User: The target is phosphoribosyl-ATP pyrophosphatase: MSGAGEEDTFEKLYGIILDRLERRPEGSYTASLADRGMGHVARKVGEEAAELMVAALTGEGVAAEAADLIYHVLVLLAMTGVGLEGLKAELERRMPGAGDVGDGKKS

The starting nanobody, numbered sequentially like the target, is: QVQLVESGGGLVQAGDSLRLSCAASGLTFRNYFMGWFRQAPGREREFVASIEGKTGDTYGTDSVKGRFAISRDNAKNTMYLQMNSLKPEDTAVYYCAALRFDLVDFVPLYWGQGTQVTVSS

Here is the predicted structure of the unmutated complex.
Amino acid sequence: MSGAGEEDTFEKLYGIILDRLERRPEGSYTASLADRGMGHVARKVGEEAAELMVAALTGEGVAAEAADLIYHVLVLLAMTGVGLEGLKAELERRMPGAGDVGDGKKS
Amino acid sequence: QVQLVESGGGLVQAGDSLRLSCAASGLTFRNYFMGWFRQAPGREREFVASIEGKTGDTYGTDSVKGRFAISRDNAKNTMYLQMNSLKPEDTAVYYCAALRFDLVDFVPLYWGQGTQVTVSS
């Protein structure tokens, strides 16, 4: 088996997001986002995308703004039921090699 | 270097209103989530409400929804908690905090000293 079985940072983050959406503990930003609803989370995704654009053009804070965007995207994926696995499957379907679908009979 | 100073606490009767203030020095509210927490006697500290300095988006715990409103004035570097329809169970020490978005939770970085709110029945 490969390093894919080791939890990467995105899988770890997604697991934490799921925990917060399920338990809804006080003081959780993730739980608070969900309470505001999917439309609010979708708006946050747009806002963070704009912040990342500014960061890229100024050359400052790019990793931080990218992390903020990715986090909110993952919350939205959890709330829609698509999840991280749905995203990964879609990306893999489009990657070179995996796109050779007659070959790649992956899972 | 960073200081957060709460004010506005006191003794009131059920049904009354109070407004808490939190003035900051050594940090700029626009760059933080700011929040109010409270700790009642014999209980753990609990989150009450927060506001994102940049956008003004607010978040609050269910038990105070509709009764408490958080706001801020970035020009004065001050945050407020308007508390209406107070109940005896709102009795607690109220703390303001500067928070960081970190791994999906509000993470307090700096705390004020606290201000006592007592609501008699």

Reply: All structures and binding outcomes here are computed predictions, not measurements.

User: The first design makes F33Y, F101Q and L103Y in the nanobody. F33 rests on target Y29, F101 on target Y29, D68 and Y71, and L103 has no steady partner. Is it predicted to bind more strongly?

Reply: No, it appears to bind more weakly, so the start remains the working design. The model cannot place the variant reliably, leaving the cause open.

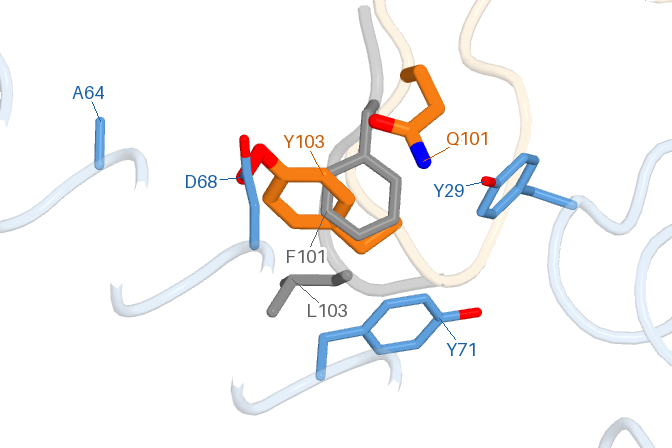
F101Q and L103Y near target Y29, D68 and Y71, with old side chains gray, new ones orange and target residues blue. The close-ups each come from a single predicted structure, whose polar contacts are dashed; the text goes by what most predictions agree on, which may be fewer bonds.

User: F106 lies against target G27, S28 and Y29, with a backbone hydrogen bond to G27. Does F106L with F33S tighten or loosen the modelled complex?

Reply: It loosens it, and the pose is uncertain. Removing both rings may leave target Y29 poorly covered.

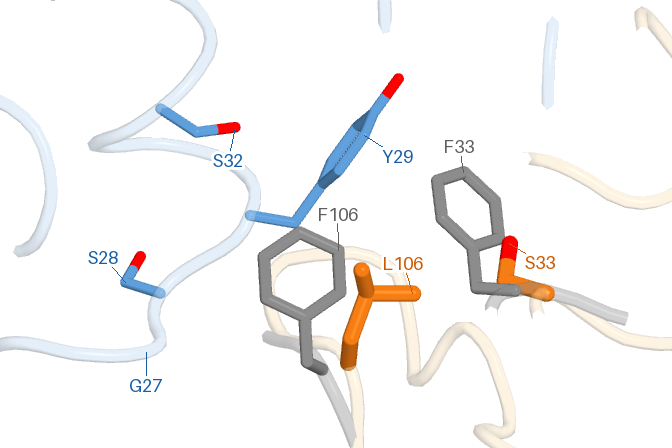
F106L and F33S near target G27, S28 and Y29.

User: Y59 packs against target Y29, S32, R36 and H40, also hydrogen bonding to H40, while D105 pairs with target R20. How does Y59N with D105Q compare with the working design?

Reply: Predicted binding is far weaker, with no dependable pose. Asparagine lacks the ring's broad surface and glutamine lacks the charge, so either could matter.

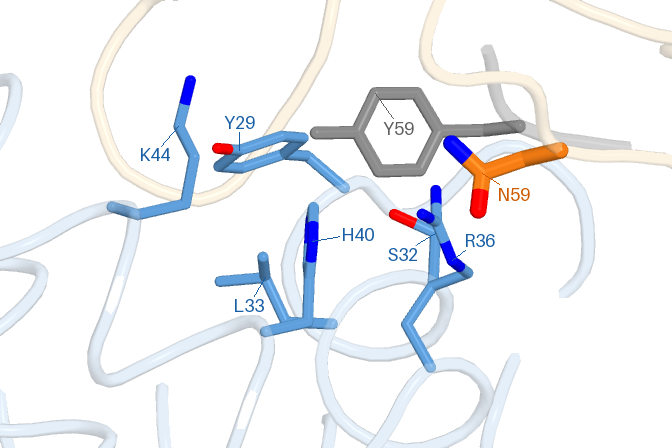
Y59N near target Y29, S32, R36 and H40.

User: I'm considering ordering F33L, D57L and L103N together. D57 touches target H40 and pairs with R43, close to the like-charged E47. Better or worse?

Reply: Much worse, by prediction. The placement is unclear, but leucine cannot form a salt bridge with target R43, which may contribute.

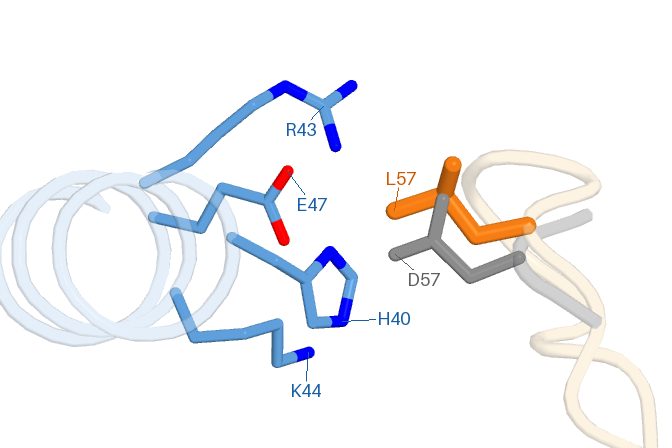
D57L near target H40, R43, K44 and E47.

User: Say whether D57E, F101M and F106N hurt or help. The old residues reach target R43, Y71 and Y29, respectively.

Reply: They hurt predicted binding, and no clear arrangement emerges. Glutamate keeps the charge, but its extra length or the loss of two rings could spoil the fit.

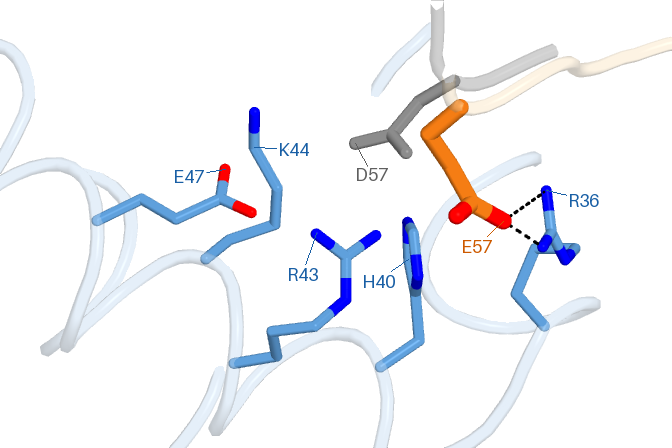
D57E near target H40, R43, K44 and E47.

User: How's binding affected by F33L and F101S, where both original rings touch target Y29?

Reply: Negatively, in the model. Smaller side chains might leave that tyrosine exposed, though the structure is too uncertain to tell.

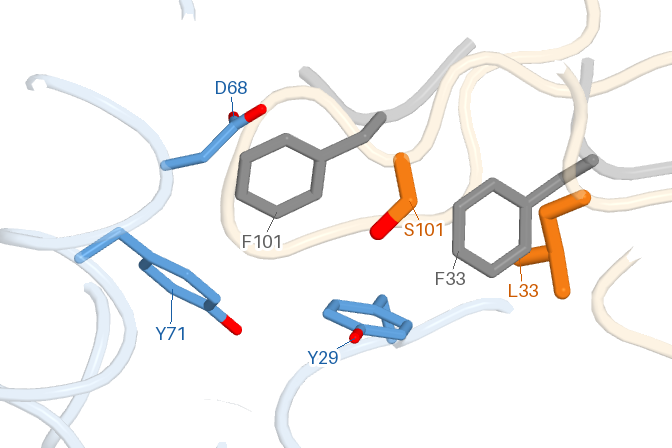
F101S and F33L near target Y29, D68 and Y71.

User: T55 only grazes target E47, while D57 and D105 pair with target R43 and R20. Is the T55N, D57T, D105Q design predicted to bind more strongly?

Reply: No, it appears weaker, and its position is unresolved. Removing both acids that face target arginines is a plausible cause.

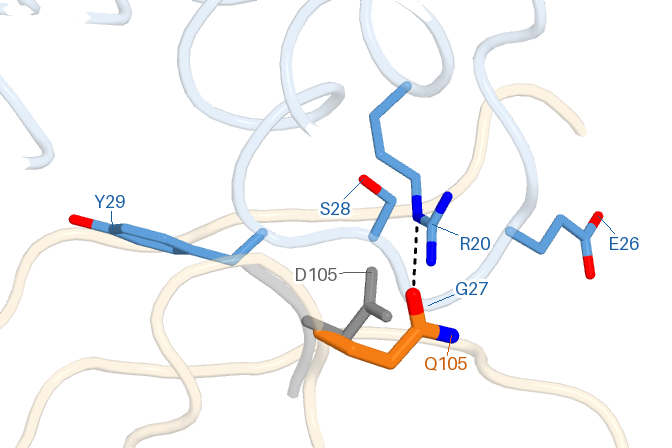
D105Q near target R20, E26 and S28.

User: V104 nestles against target I16, R20 and Y71, its backbone hydrogen bonding to Y29 and T30. Does V104L with F33W tighten or loosen the modelled complex?

Reply: It loosens it. Both replacements are larger and might crowd the site, but there is no trustworthy pose to check.

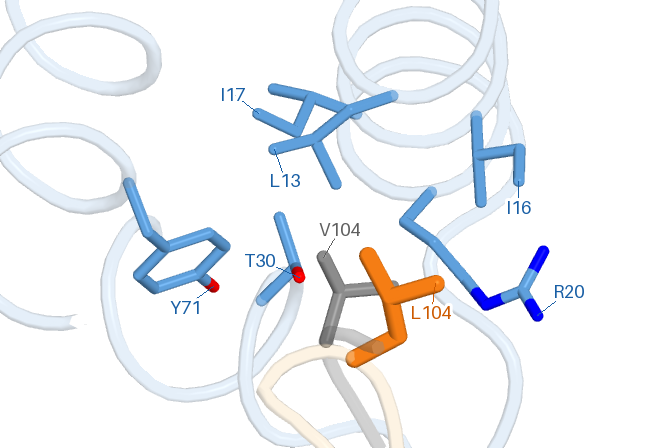
V104L near target I16, R20, T30 and Y71.

User: K54 forms a salt bridge with target E51, and Y59 leans on target R36 and H40. Describe how K54Y with Y59N compares.

Reply: It is expected to bind much more weakly, and its orientation is doubtful. Both designs with Y59N fall sharply, suggesting the tyrosine matters, although neither changes it alone.

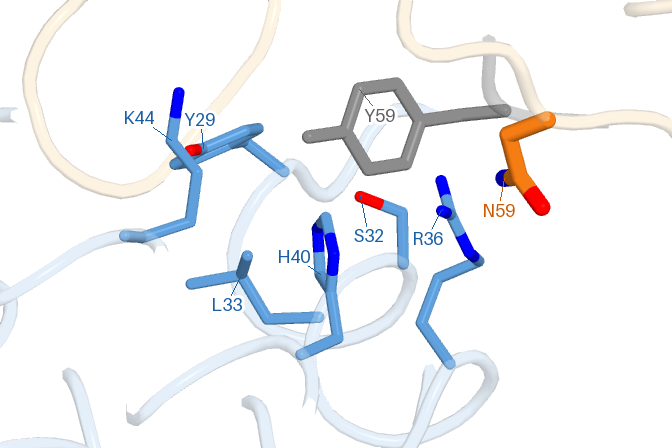
Y59N near target Y29, R36, H40 and K44.

User: Would L103N with F106V be a better or worse order? L103 has no regular contact, while F106 covers target G27 to Y29.

Reply: Far worse, the model predicts, without settling on a pose. Valine probably covers too little of that loop, though L103N also appears in an earlier steep drop.

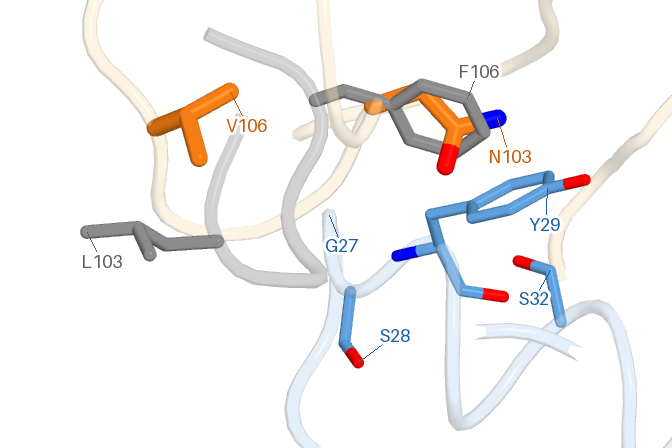
F106V and L103N overlaid on the working design's pose, near target G27, S28 and Y29.

User: Do F33Y, D57H and V104N hurt or help? The originals meet target Y29, R43 and I16, respectively.

Reply: They hurt in the prediction. The geometry is uncertain, but polar asparagine seems ill suited to target I16, and histidine gives up the negative charge.

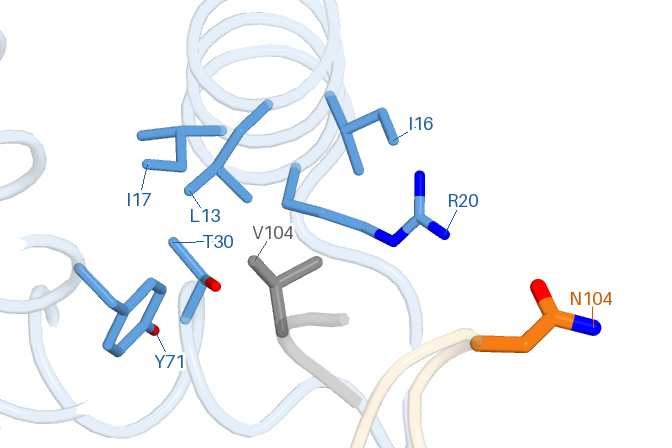
V104N overlaid on the working design's pose, near target I16, R20 and Y71.

User: E52 pairs with target K44, and T58 makes a backbone hydrogen bond to target R36. How's binding affected by E52G and T58D?

Reply: Negatively, as computed, with no reliable placement. Glycine removes the charge and adds flexibility, either of which might cost binding.

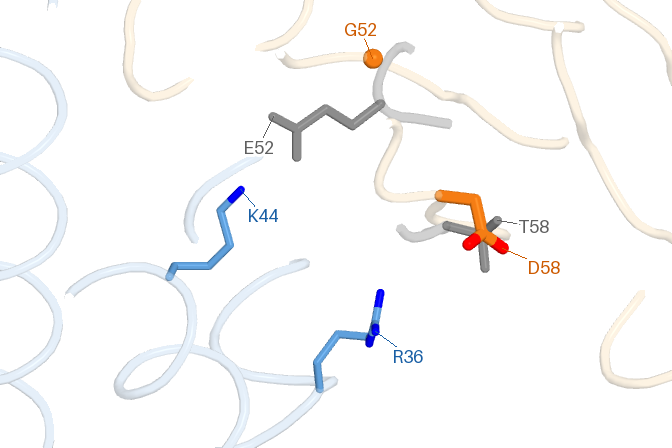
T58D and E52G near target R36 and K44.

User: Next come D57E, D105F and F106Y, where the old residues contact target R43, R20 and G27, respectively. Is stronger binding predicted?

Reply: No, it appears far weaker, with an ill-defined complex. Losing the acid opposite target R20 may contribute, but the two subtler substitutions could too.

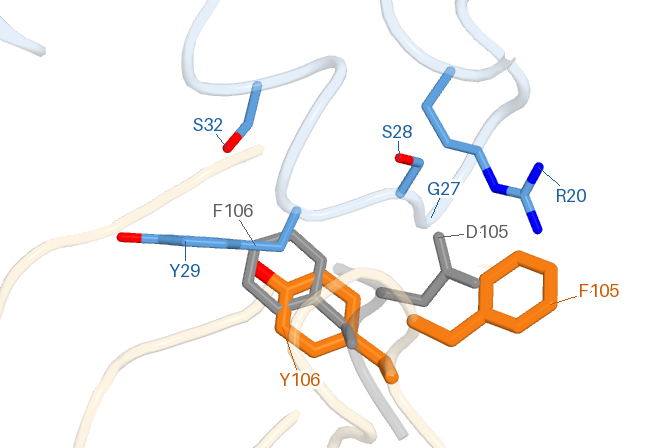
F106Y and D105F near target R20, G27 and Y29.

User: D57 and Y59 both touch target H40, and F106 touches target Y29. Do D57L, Y59W and F106S tighten or loosen the modelled complex?

Reply: They loosen it greatly, and no firm pose results. A charge, a hydroxyl and a ring vanish together, so blame cannot be assigned.

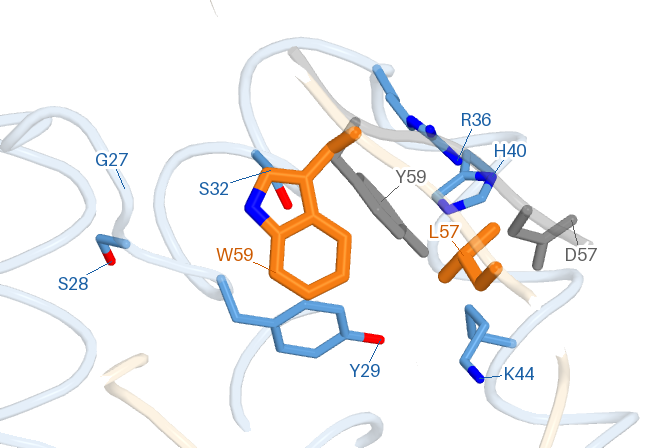
Y59W and D57L near target Y29, R36, H40 and K44.

User: T58's backbone bonds to target R36, F101 touches target Y29, D68 and Y71, and L103 has no steady partner. How does T58N with F101R and L103Y compare?

Reply: It is predicted to bind more tightly and becomes the working design. N58 keeps the backbone bond, and R101 forms a salt bridge with target D68. Y103 packs against target D68 and Y71 and makes a backbone hydrogen bond to Y71, while the nanobody's V104 loses contact with Y71.

Pairing a positive charge with the acid, with a ring alongside, probably suits this patch. L103Y also appears in the weaker first design, so it is no guarantee by itself.

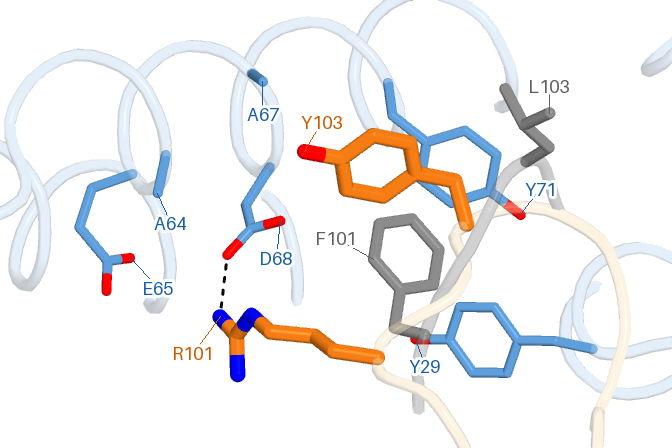
L103Y and F101R near target E65, D68 and Y71.

User: F33 rests on target Y29. V104 now packs against target I16 and R20, with backbone bonds to S28, Y29 and T30. Would F33L with V104S be a better or worse order?

Reply: Worse; predicted binding drops, so neither is kept. L33 loses steady contact. S104 has backbone bonds to target R20 and S28, but the packing and the bonds to Y29 and T30 disappear. Elsewhere, nanobody E52 gains a hydrogen bond to target Y29 and nanobody Y103 reaches target L13, apparently too little to offset the losses.

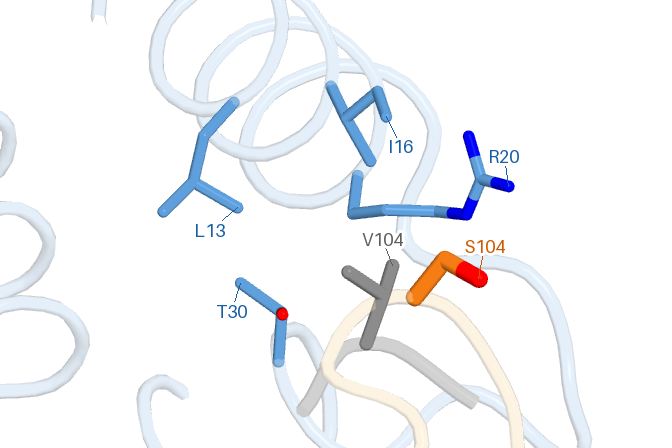
V104S near target L13, I16, R20 and T30.

User: M34 has no regular target contact, and D102 just brushes target Y29. Do M34L and D102S hurt or help?

Reply: They help predicted binding and join the working design. L34 stays clear of the target, S102 still only brushes Y29, and nanobody E52 approaches the like-charged target E47. These contacts don't explain the gain.

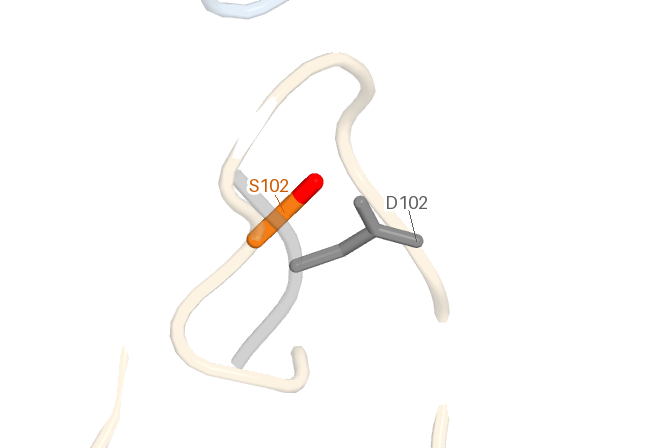
D102S, with no target residue close enough to draw.

User: How's binding affected by G53L, F106W and P108A? G53 and P108 lack steady contacts, while F106 covers target G27, S28, Y29 and S32 and bonds to G27's backbone.

Reply: Positively, in the model, and all three carry forward. W106 covers the same residues without the backbone bond, while L53 and A108 make no steady contact. The larger ring may cover the loop better, but its effect isn't isolated.

Nanobody R101 gains packing on target Y29 but loses a salt bridge to target E65, and nanobody Y103 reaches target A67. Nanobody E52 moves away from target E47, and nanobody Y59 stops packing on target H40.

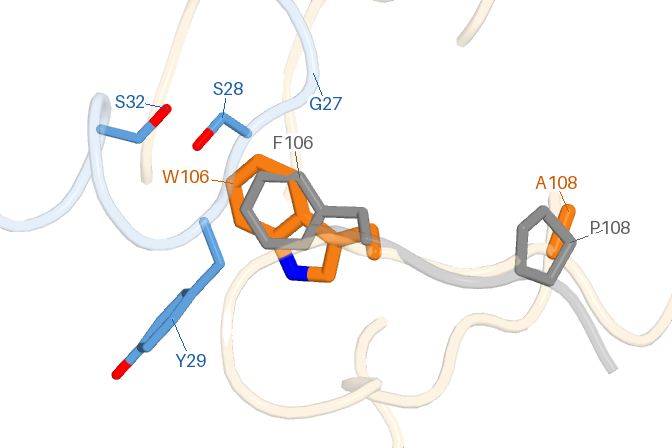
F106W and P108A near target G27, S28, Y29 and S32.

User: Neither Y32 nor L99 in the nanobody steadily touches the target. Is Y32I with L99M predicted to bind more strongly?

Reply: Yes, it appears stronger, and both are kept. Neither new residue makes steady contact, but nanobody Y59 packs on target H40 again. Any benefit is probably indirect, perhaps through loop shape.

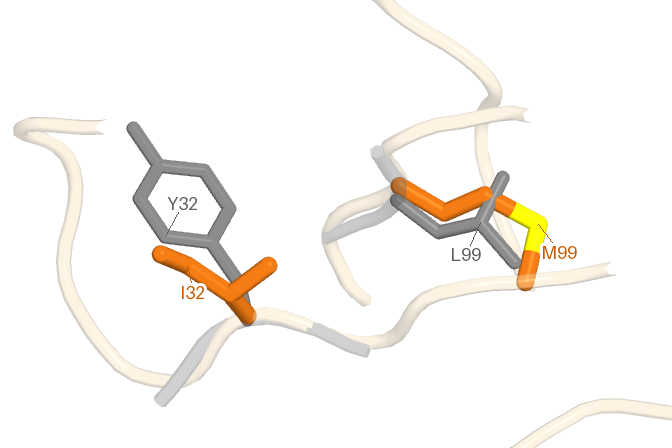
Y32I and L99M, with no target residue close enough to draw.

User: Which design is best overall, and what does this target want?

Reply: This last one, with far stronger predicted binding than the start and a confidently modelled interface: QVQLVESGGGLVQAGDSLRLSCAASGLTFRNIFLGWFRQAPGREREFVASIELKTGDNYGTDSVKGRFAISRDNAKNTMYLQMNSLKPEDTAVYYCAAMRRSYVDWVALYWGQGTQVTVSS

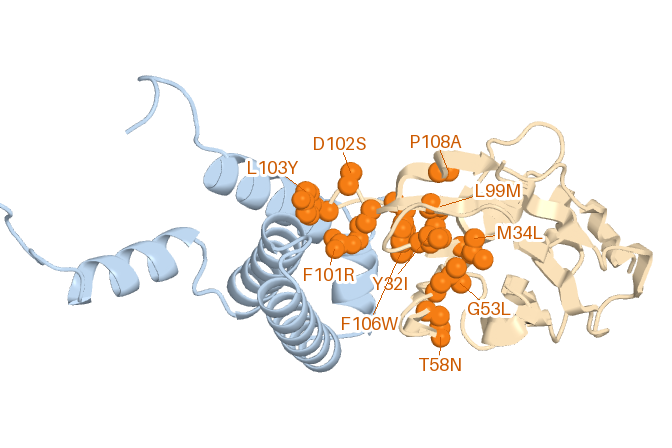
The final complex, with the target pale blue, the nanobody pale orange and side chains that differ from the start as orange spheres.

The predictions favor aromatic nanobody residues around target Y29: F33, Y59 reaching along S32 to H40, and W106 over G27 and S28. They favor compact, hydrophobic V104 against target I16, with its backbone bonded to Y29 and T30, and R101 with Y103 at target D68 and Y71.

They also favor complementary charges: nanobody E52 and D57 facing target K44 and R43, D105 facing target R20, and K54 and R30 facing target E51 and E65.

They disfavor designs that remove those acids, replace F33, Y59 or V104, or put a nonaromatic residue at 106, and even the one with tyrosine at 106 fares badly. Since substitutions always come in groups, these preferences are inferences rather than isolated effects.